A histidine on an exposed strand edge marked the binding site on the target, ADP-ribose pyrophosphatase. Beside that strand lay a helix bearing both leucines and charged side chains, and a binder of 63 residues was modelled across the two. All structures and binding effects described here are model predictions, and experiments might show otherwise.

Target sequence: MAHQILSKTTVYNAYAFSVENLHVKLPDDRERDYNLVRHSDSVTIIPLDSDGNIWFVTQFRMGCERILLELPAGTIDDGETPLDCALREVREETGMAAGQMTHLGSIYLAPGYSSELNHIFLATELYPAPLEMDEDEFLNVERYPANEALLLAQQARLQDGKSLAALYLAAGKLSS

Starting binder sequence: DLEFDDEEEYEFFAQSYRYFLRRLKSDEPDRAARRTFTVTYDDDVTFRFFVKDGKVYVEVSRR

Structure prediction before any mutation:
């Protein structure tokens, strides 16, 4: 049983995404239109330092009009692999490079209307490698012991879905 | 010598190897940290890249 895409039309182009109308044949042969946000894939990184702290950032999110506590994350650029992106983003947002990267898996962020797939990494063996123009980026970094980060997630005090999923996937490596 | 379980694992190895080579050429300040790099794919396989006697090596371990 499968949905069959009969045609696609891009109906809106923005800087970070496009909107497509999909004409679809349903499994029962009815035809229906769907709107899809075509979004570049992305990464989320859990930066765990040698003291056992996880490095978070705070970021204003227009979709909820709030500042959220989040793990470092970013959109994969053209020609970039998920691993390249993860290493770049953790460096840009925390000033740290990683001697070890573990790919934990991938999740769809909002598959009901968005194509975006998010690749989740654990970054360890961190060492300073700041970019020349990023001193202000460190002002948004918050560090939490791994056990406190897991507690924040359990208490629903993190409202960012990709951060919650990343912490859940990493939980065995972060200890209880 | 190197065997991969599937194309996704091979692609992950290949991107990791290319990154390591770029890091070796980098003018970043921490030269010691640039001479090793370890990646793990989905808790299944770990590739550890390192330099010995001017040559690049990879150690592979599996769970």
């Amino acid at each position: 049983m499968a949905h069959q895409i009969l045609s696609k039309t891009t109906v809106y182009n923005a800087y970070a995404f496009s909107v497509e109308n999909l004409h679809v044949k349903l499994p029962d042969d009815r035809e229906r239109d769907y709107n899809l946000v075509r979004h570049s894939d992305s990464v989320t990184i859990i930066p765990l330092d040698s003291d056992g702290n996880i490095w978070f950032v705070t970021q204003f999110r227009m979709g909820c009009e709030r500042i959220l506590l989040e793990l470092p994350a970013g959109t994969i650029d053209d020609g970039e692999t998920p691993l390249d992106c993860a290493l770049r983003e953790v460096r840009e947002e925390t000033g740290m490079a990683a001697g070890q990267m573990t790919h934990l898996g991938s999740i769809y962020l909002a598959p009901g209307y968005s194509s975006e797939l998010n690749h989740i990494f654990l970054a360890t063996e961190l060492y300073p490698a700041p970019l020349e123009m990023d001193e202000d980026e460190f002002l948004n970094v918050e560090r939490y012991p791994a056990n406190e980060a897991l507690l924040l997630a359990q208490q629903a005090r993190l409202q960012d879905g990709k951060s919650l999923a990343a912490l859940y996937l990493a939980a065995g490596k972060l200890s209880s | 010598d190197l065997e991969f379980d599937d194309e996704e694992e091979y692609e992950f190895f290949a991107q990791s190897y290319r990154y390591f080579l770029r890091r070796l050429k980098s003018d970043e300040p921490d030269r010691a940290a640039r001479r090793t790099f370890t990646v793990t794919y989905d808790d299944d396989v770990t590739f550890r890249f390192f330099v010995k006697d001017g040559k690049v090596y990879v150690e592979v371990s599996r769970r």

The binder's first strand paired with the target's backbone at G99, M101 and H103, while its first helix faced the target's L83, D84 and L87. The starting design served as the current lead until a variant surpassed it.

The first trial, D42->N, was predicted to be harmless. In this binder loop, asparagine kept both the backbone pairing and the further hydrogen bond that aspartate had made with the target's H103, suggesting that the charge was dispensable. Elsewhere, the binder's R23 lost its hydrogen bond to the target's A98 backbone.

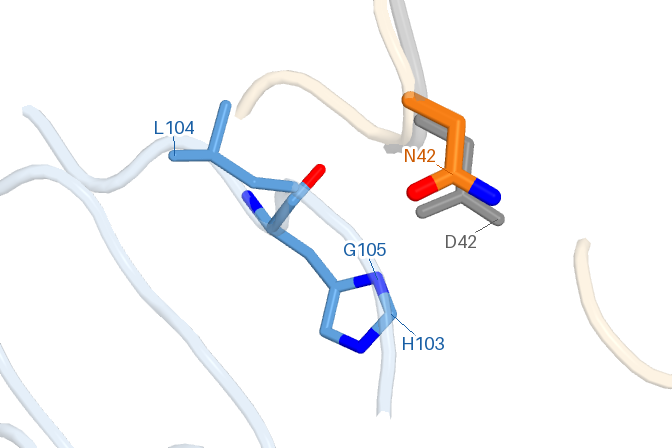
D42->N near the target's H103, L104 and G105, with the old side chain in gray, the new one in orange and target residues in blue. These views use one predicted model apiece and draw its polar contacts as dashes; the text counts only contacts that most of the models share.

With Y19->L, in the binder's first helix, computed binding went down sharply. Tyrosine had rested against the target's L87, and the variant could not be placed reliably. Leucine is also hydrophobic, so the ring's reach or flat shape may have been what mattered.

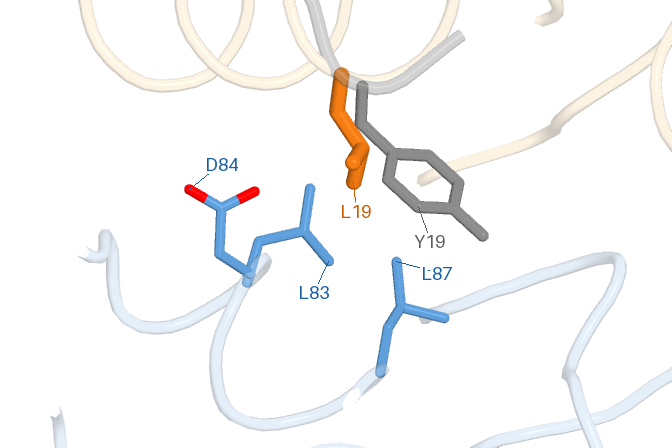
Y19->L beside the target's L83, D84 and L87.

The loop swap E28->K was predicted to be harmful. Glutamate had formed a salt bridge with the target's R91. The variant's position was uncertain, but a positive lysine beside that arginine would plausibly have been repelled.

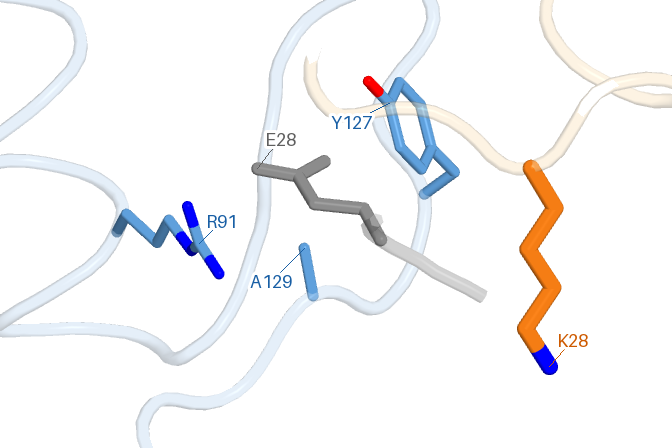
E28->K, laid onto the earlier design's pose, with the target's R91, Y127 and A129.

Computed binding fell steeply after T38->Y. This threonine, in the binder's first strand, had made backbone hydrogen bonds with the target's G99 and M101 and lain against Q100. No dependable pose emerged with tyrosine. Branched threonine suits a strand, and a bulky ring may have disturbed the pairing.

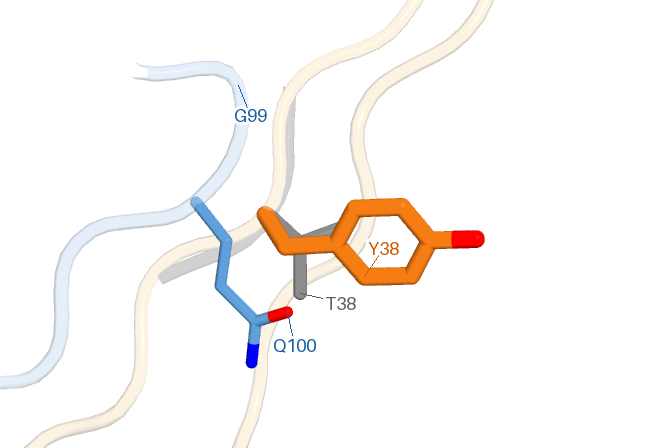
T38->Y next to the target's G99 and Q100.

One position earlier, F37->L was predicted to be very harmful. Phenylalanine had nestled among the target's L87, G99 and M101, where helix and strand meet. The variant had no well-defined placement, perhaps because leucine fitted this hydrophobic patch less well.

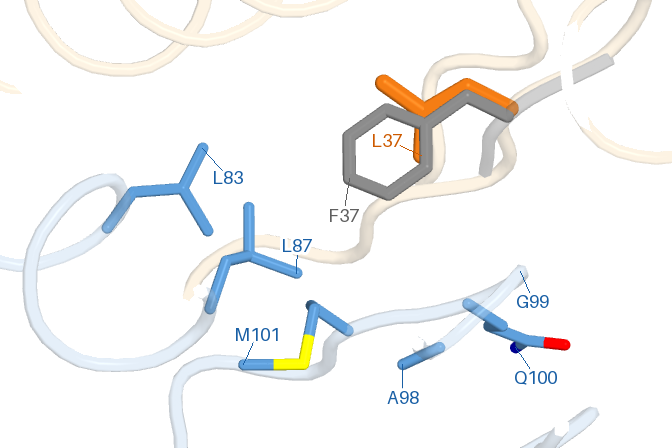
F37->L, laid onto the earlier design's pose, among target residues including L87, G99 and M101.

R22->S, in the first helix, sent computed binding down. Arginine had formed a salt bridge with the target's D84, an interaction that short, neutral serine cannot supply. That loss was a likely cause, although the model could not settle on a pose for the variant.

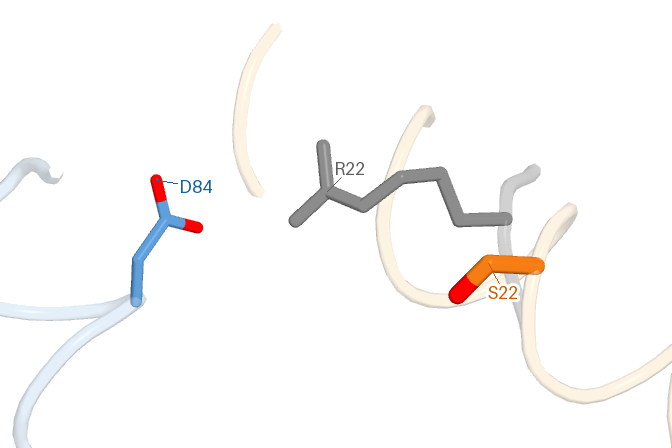
R22->S opposite the target's D84.

The seventh trial, F37->Y, was predicted to be strongly harmful. Tyrosine added only a hydroxyl to the ring that had met the target's L87, G99 and M101, yet the docking became uncertain. Together with the leucine result, this suggested a snug, nonpolar space closely matched to phenylalanine.

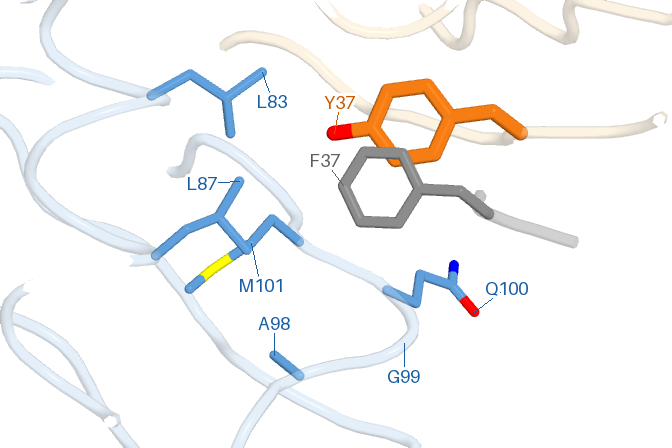
F37->Y among target residues including L83, L87, G99 and M101.

Combining D42->N with D44->N left computed binding about level. The binder's N42 again preserved the hydrogen bonds to the target's H103, and position 44, in the second strand, had no lasting target contact as either residue. Neither negative charge appeared necessary.

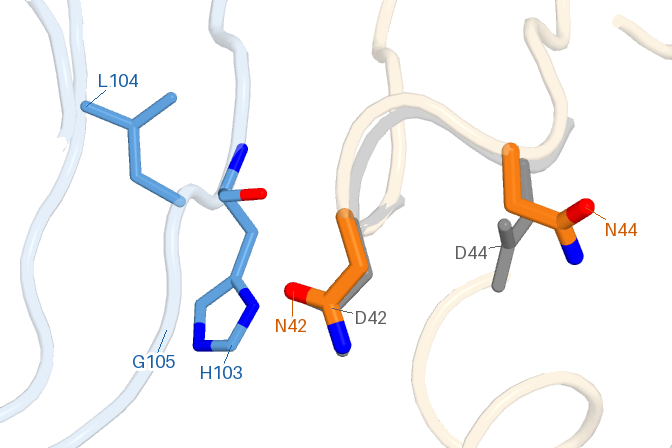
D42->N and D44->N, with the target's H103, L104 and G105.

When Y19->L was joined by D43->F, computed binding went far down. The swaps removed the binder's ring beside the target's L87 and the loop aspartate that had paired with the target's K173, and no trustworthy pose remained. Since Y19->L alone had caused a large drop, the effect of D43->F could not be judged.

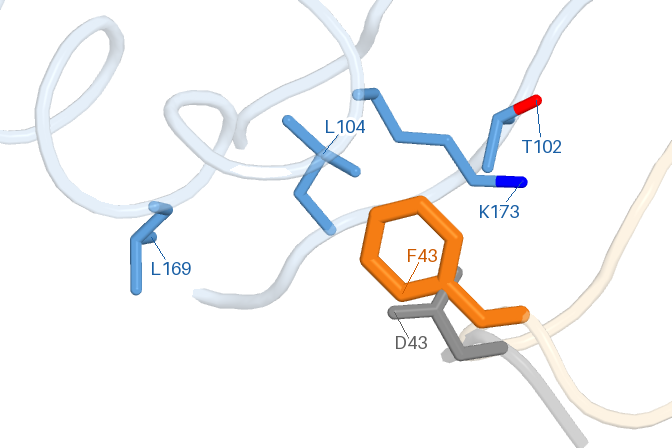
D43->F near the target's T102, L104, L169 and K173.

The pair Q15->S and T40->F was predicted to be harmful. The binder's helical Q15 had touched the target's T81 and L83, hydrogen bonding to the former and to the backbone of the latter. The binder's T40 had paired with the target's M101 and H103 backbone and leaned against T102. Serine may have been too short or phenylalanine too bulky, but the paired swaps and an uncertain pose left this unresolved.

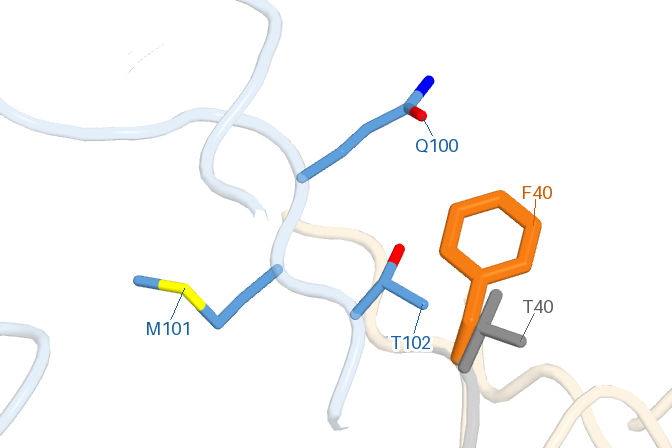
T40->F alongside the target's Q100, M101 and T102.

With Y41->W, in the first strand, computed binding went up, and the variant became the current lead. Both side chains lay against the target's H103. The contact partner was unchanged, but tryptophan's broader ring may have covered the histidine more fully.

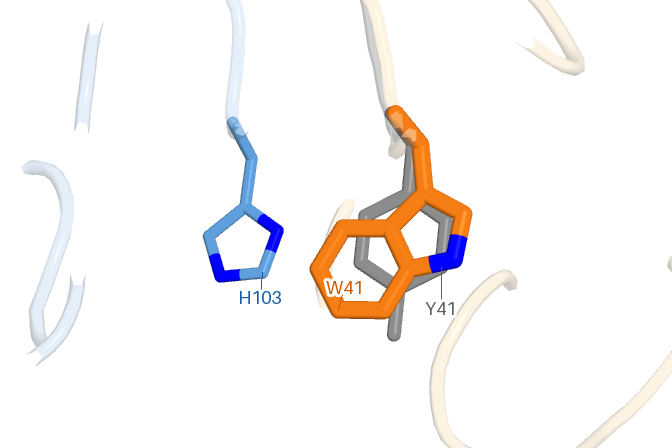
Y41->W beside the target's H103.

In the design now carrying W41, the helix swap R23->K was predicted to be harmful. Arginine had hydrogen bonded to the target's A98 backbone and to Y127, also resting against that ring, whereas lysine only grazed Y127. The binder's E28 lost its links to the target's R91 and Y127, and the binder's A33 lost contact with Y127. Because the charge was conserved, arginine's flat, branched end group was probably the useful feature.

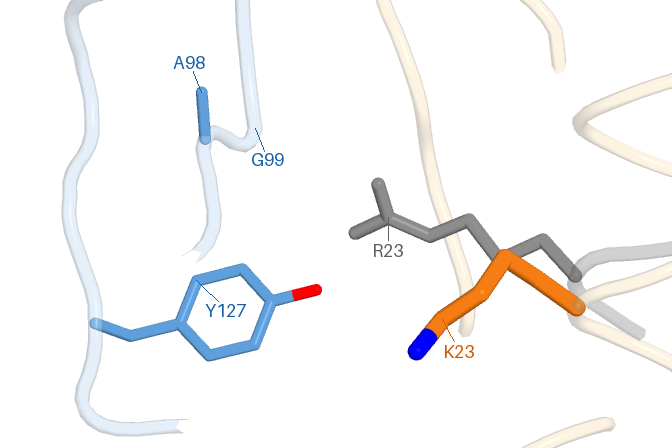
R23->K near the target's A98, G99 and Y127.

D43->Y was predicted to be harmless, and the current lead stayed as it was. The salt bridge to the target's K173 gave way to ring contacts with L104 and K173 and a hydrogen bond to the target's L169 backbone. The two ways of engaging this corner seemed roughly equivalent.

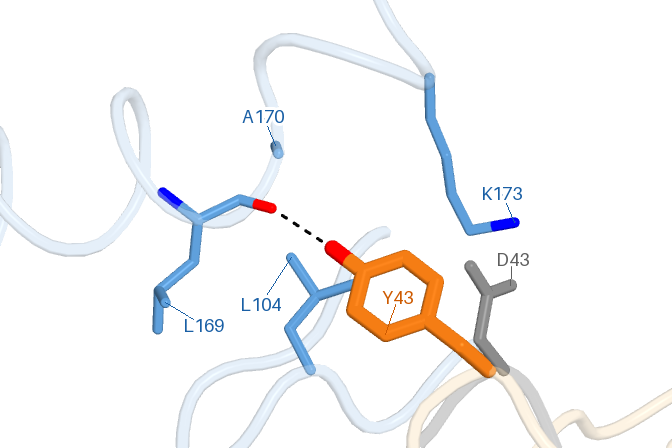
D43->Y with the target's L104, L169, A170 and K173.

Making Y19->L together with A33->Y drove computed binding down a long way. The binder's L19 touched the target's L83 as well as L87, and Y33, in the second helix, met the target's Y127 as alanine had. However, the binder's R23 lost its bond to A98 and its packing against Y127, and the binder's E28 lost its hydrogen bond to Y127. Crowding by Y33 was possible, but the earlier Y19->L result offered sufficient explanation.

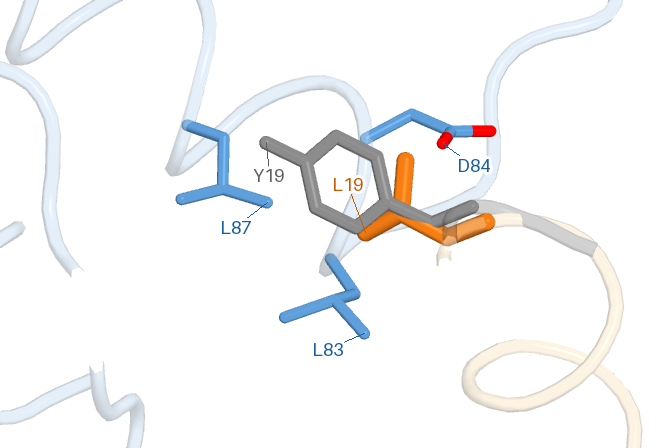
Y19->L with the target's L83, D84 and L87.

E28->I was predicted to be helpful and joined W41 in the current lead. Isoleucine gave up glutamate's salt bridge with the target's R91 and hydrogen bond to Y127, settling against A97 instead. The binder's D27 took over the salt bridge, P29 reached the target's A129, and F37 gained contact with L83. Meanwhile, the binder's F12 parted from H103 and its R23 from Y127. The loop apparently found a better arrangement, adding hydrophobic contact while still meeting R91 with an acid, which lysine at 28 may not have encouraged.

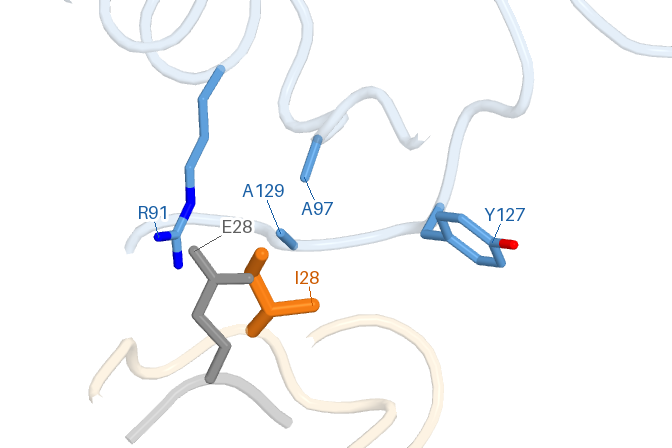
E28->I among the target's R91, A97, Y127 and A129.

Computed binding went up with S16->G and T40->V, and both swaps were carried forward. Position 16, in the first helix, only brushed the target's L83 before and after. Valine kept threonine's backbone pairing with the target's M101 and H103 and its contact with T102, and added Q100. The binder's F12 returned to H103 and its Q15 regained contact and a backbone hydrogen bond with L83, although D42 lost one hydrogen bond to H103. Valine is compact and favors strands, which may have helped, but neither swap was tested alone.

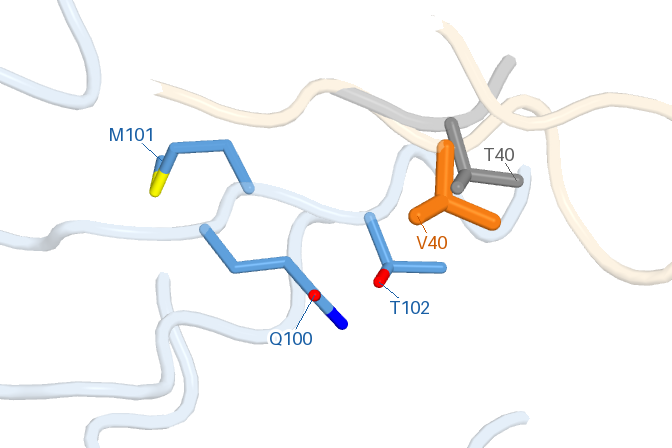
T40->V alongside the target's Q100, M101 and T102.

In the binder's second helix, R34->A was predicted to be harmful. Neither residue held a persistent target contact, so direct interactions did not explain the result. The binder's I28, P29 and V39 lost their respective contacts with the target's A97, A129 and L83, hinting that arginine supported the binder's own shape.

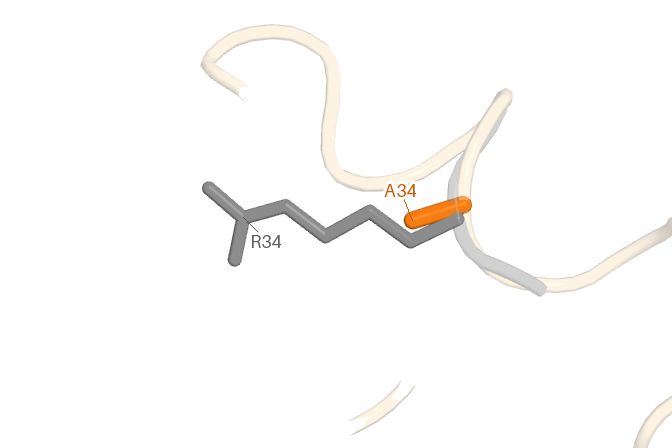
R34->A, with no target residue close enough to be drawn.

Lengthening a loop side chain through D27->E brought computed binding down. Aspartate had paired with the target's R91, but glutamate found no stable partner. The binder's I28 and P29 came away from the target's A97 and A129, although its R23 regained a hydrogen bond to Y127. The loop's arrangement seemed to depend on the shorter acid.

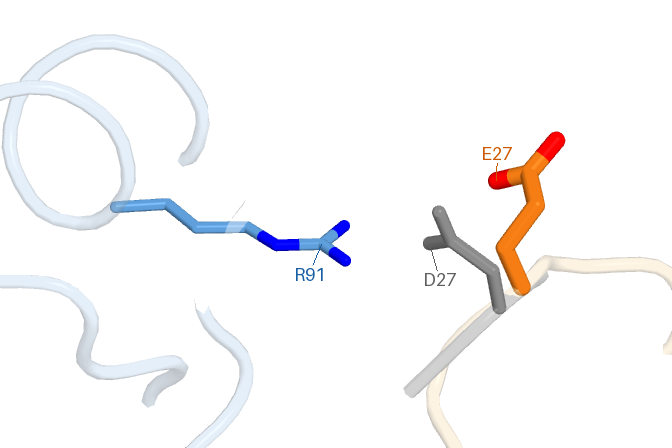
D27->E near the target's R91.

Y19->S combined with R34->A was predicted to be severely harmful. Serine exchanged the ring's contact with the target's L87 for a hydrogen bond to D84, while A34 only skimmed the target's Y127. The binder's R23 gained a hydrogen bond to Y127, and its I28 left A97. The drop was larger than with R34->A alone, again suggesting that the tyrosine ring was hard to replace.

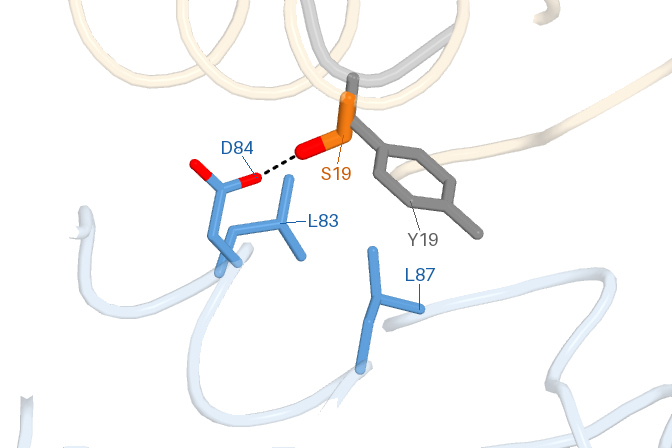
Y19->S beside the target's L83, D84 and L87.

The best design overall carried S16->G, E28->I, T40->V and Y41->W. Its computed binding was far above that of the starting design, and its interface was predicted with confidence.

Final binder sequence: DLEFDDEEEYEFFAQGYRYFLRRLKSDIPDRAARRTFTVVWDDDVTFRFFVKDGKVYVEVSRR

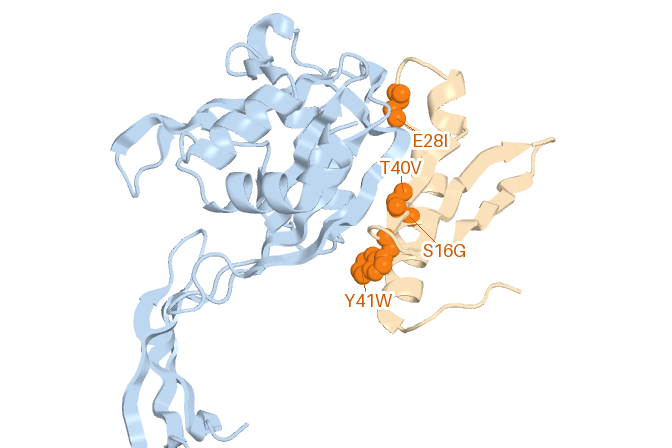
The final complex, with the target in pale blue, the binder in pale orange and side chains that differ from the start as orange spheres.

The predictions favored a binder whose strand paired with the target's G99, M101 and H103 through positions 38, 40 and 42, with compact, branched side chains at 38 and 40. Aromatic residues carried the hydrophobic interface: F37 between the target's L87 and M101, Y19 against L87, and W41 with F12 against H103. Around this core, the preferred binder residues were Q15 beside the target's T81 and L83, R22 opposite D84, and R23 at the A98 backbone. The loop fared best with a short acid at 27 for the target's R91 and a hydrophobic residue at 28 for A97, with R34 retained nearby.

Binder positions 42 and 44 tolerated asparagine, and 43 accepted either aspartate or tyrosine near the target's K173. The predictions argued against smaller residues at 19, leucine or tyrosine at 37, serine at 22, lysine at 23 or 28, glutamate at 27 and alanine at 34. They also disfavored a bulky ring at 38 and, less certainly, at 40.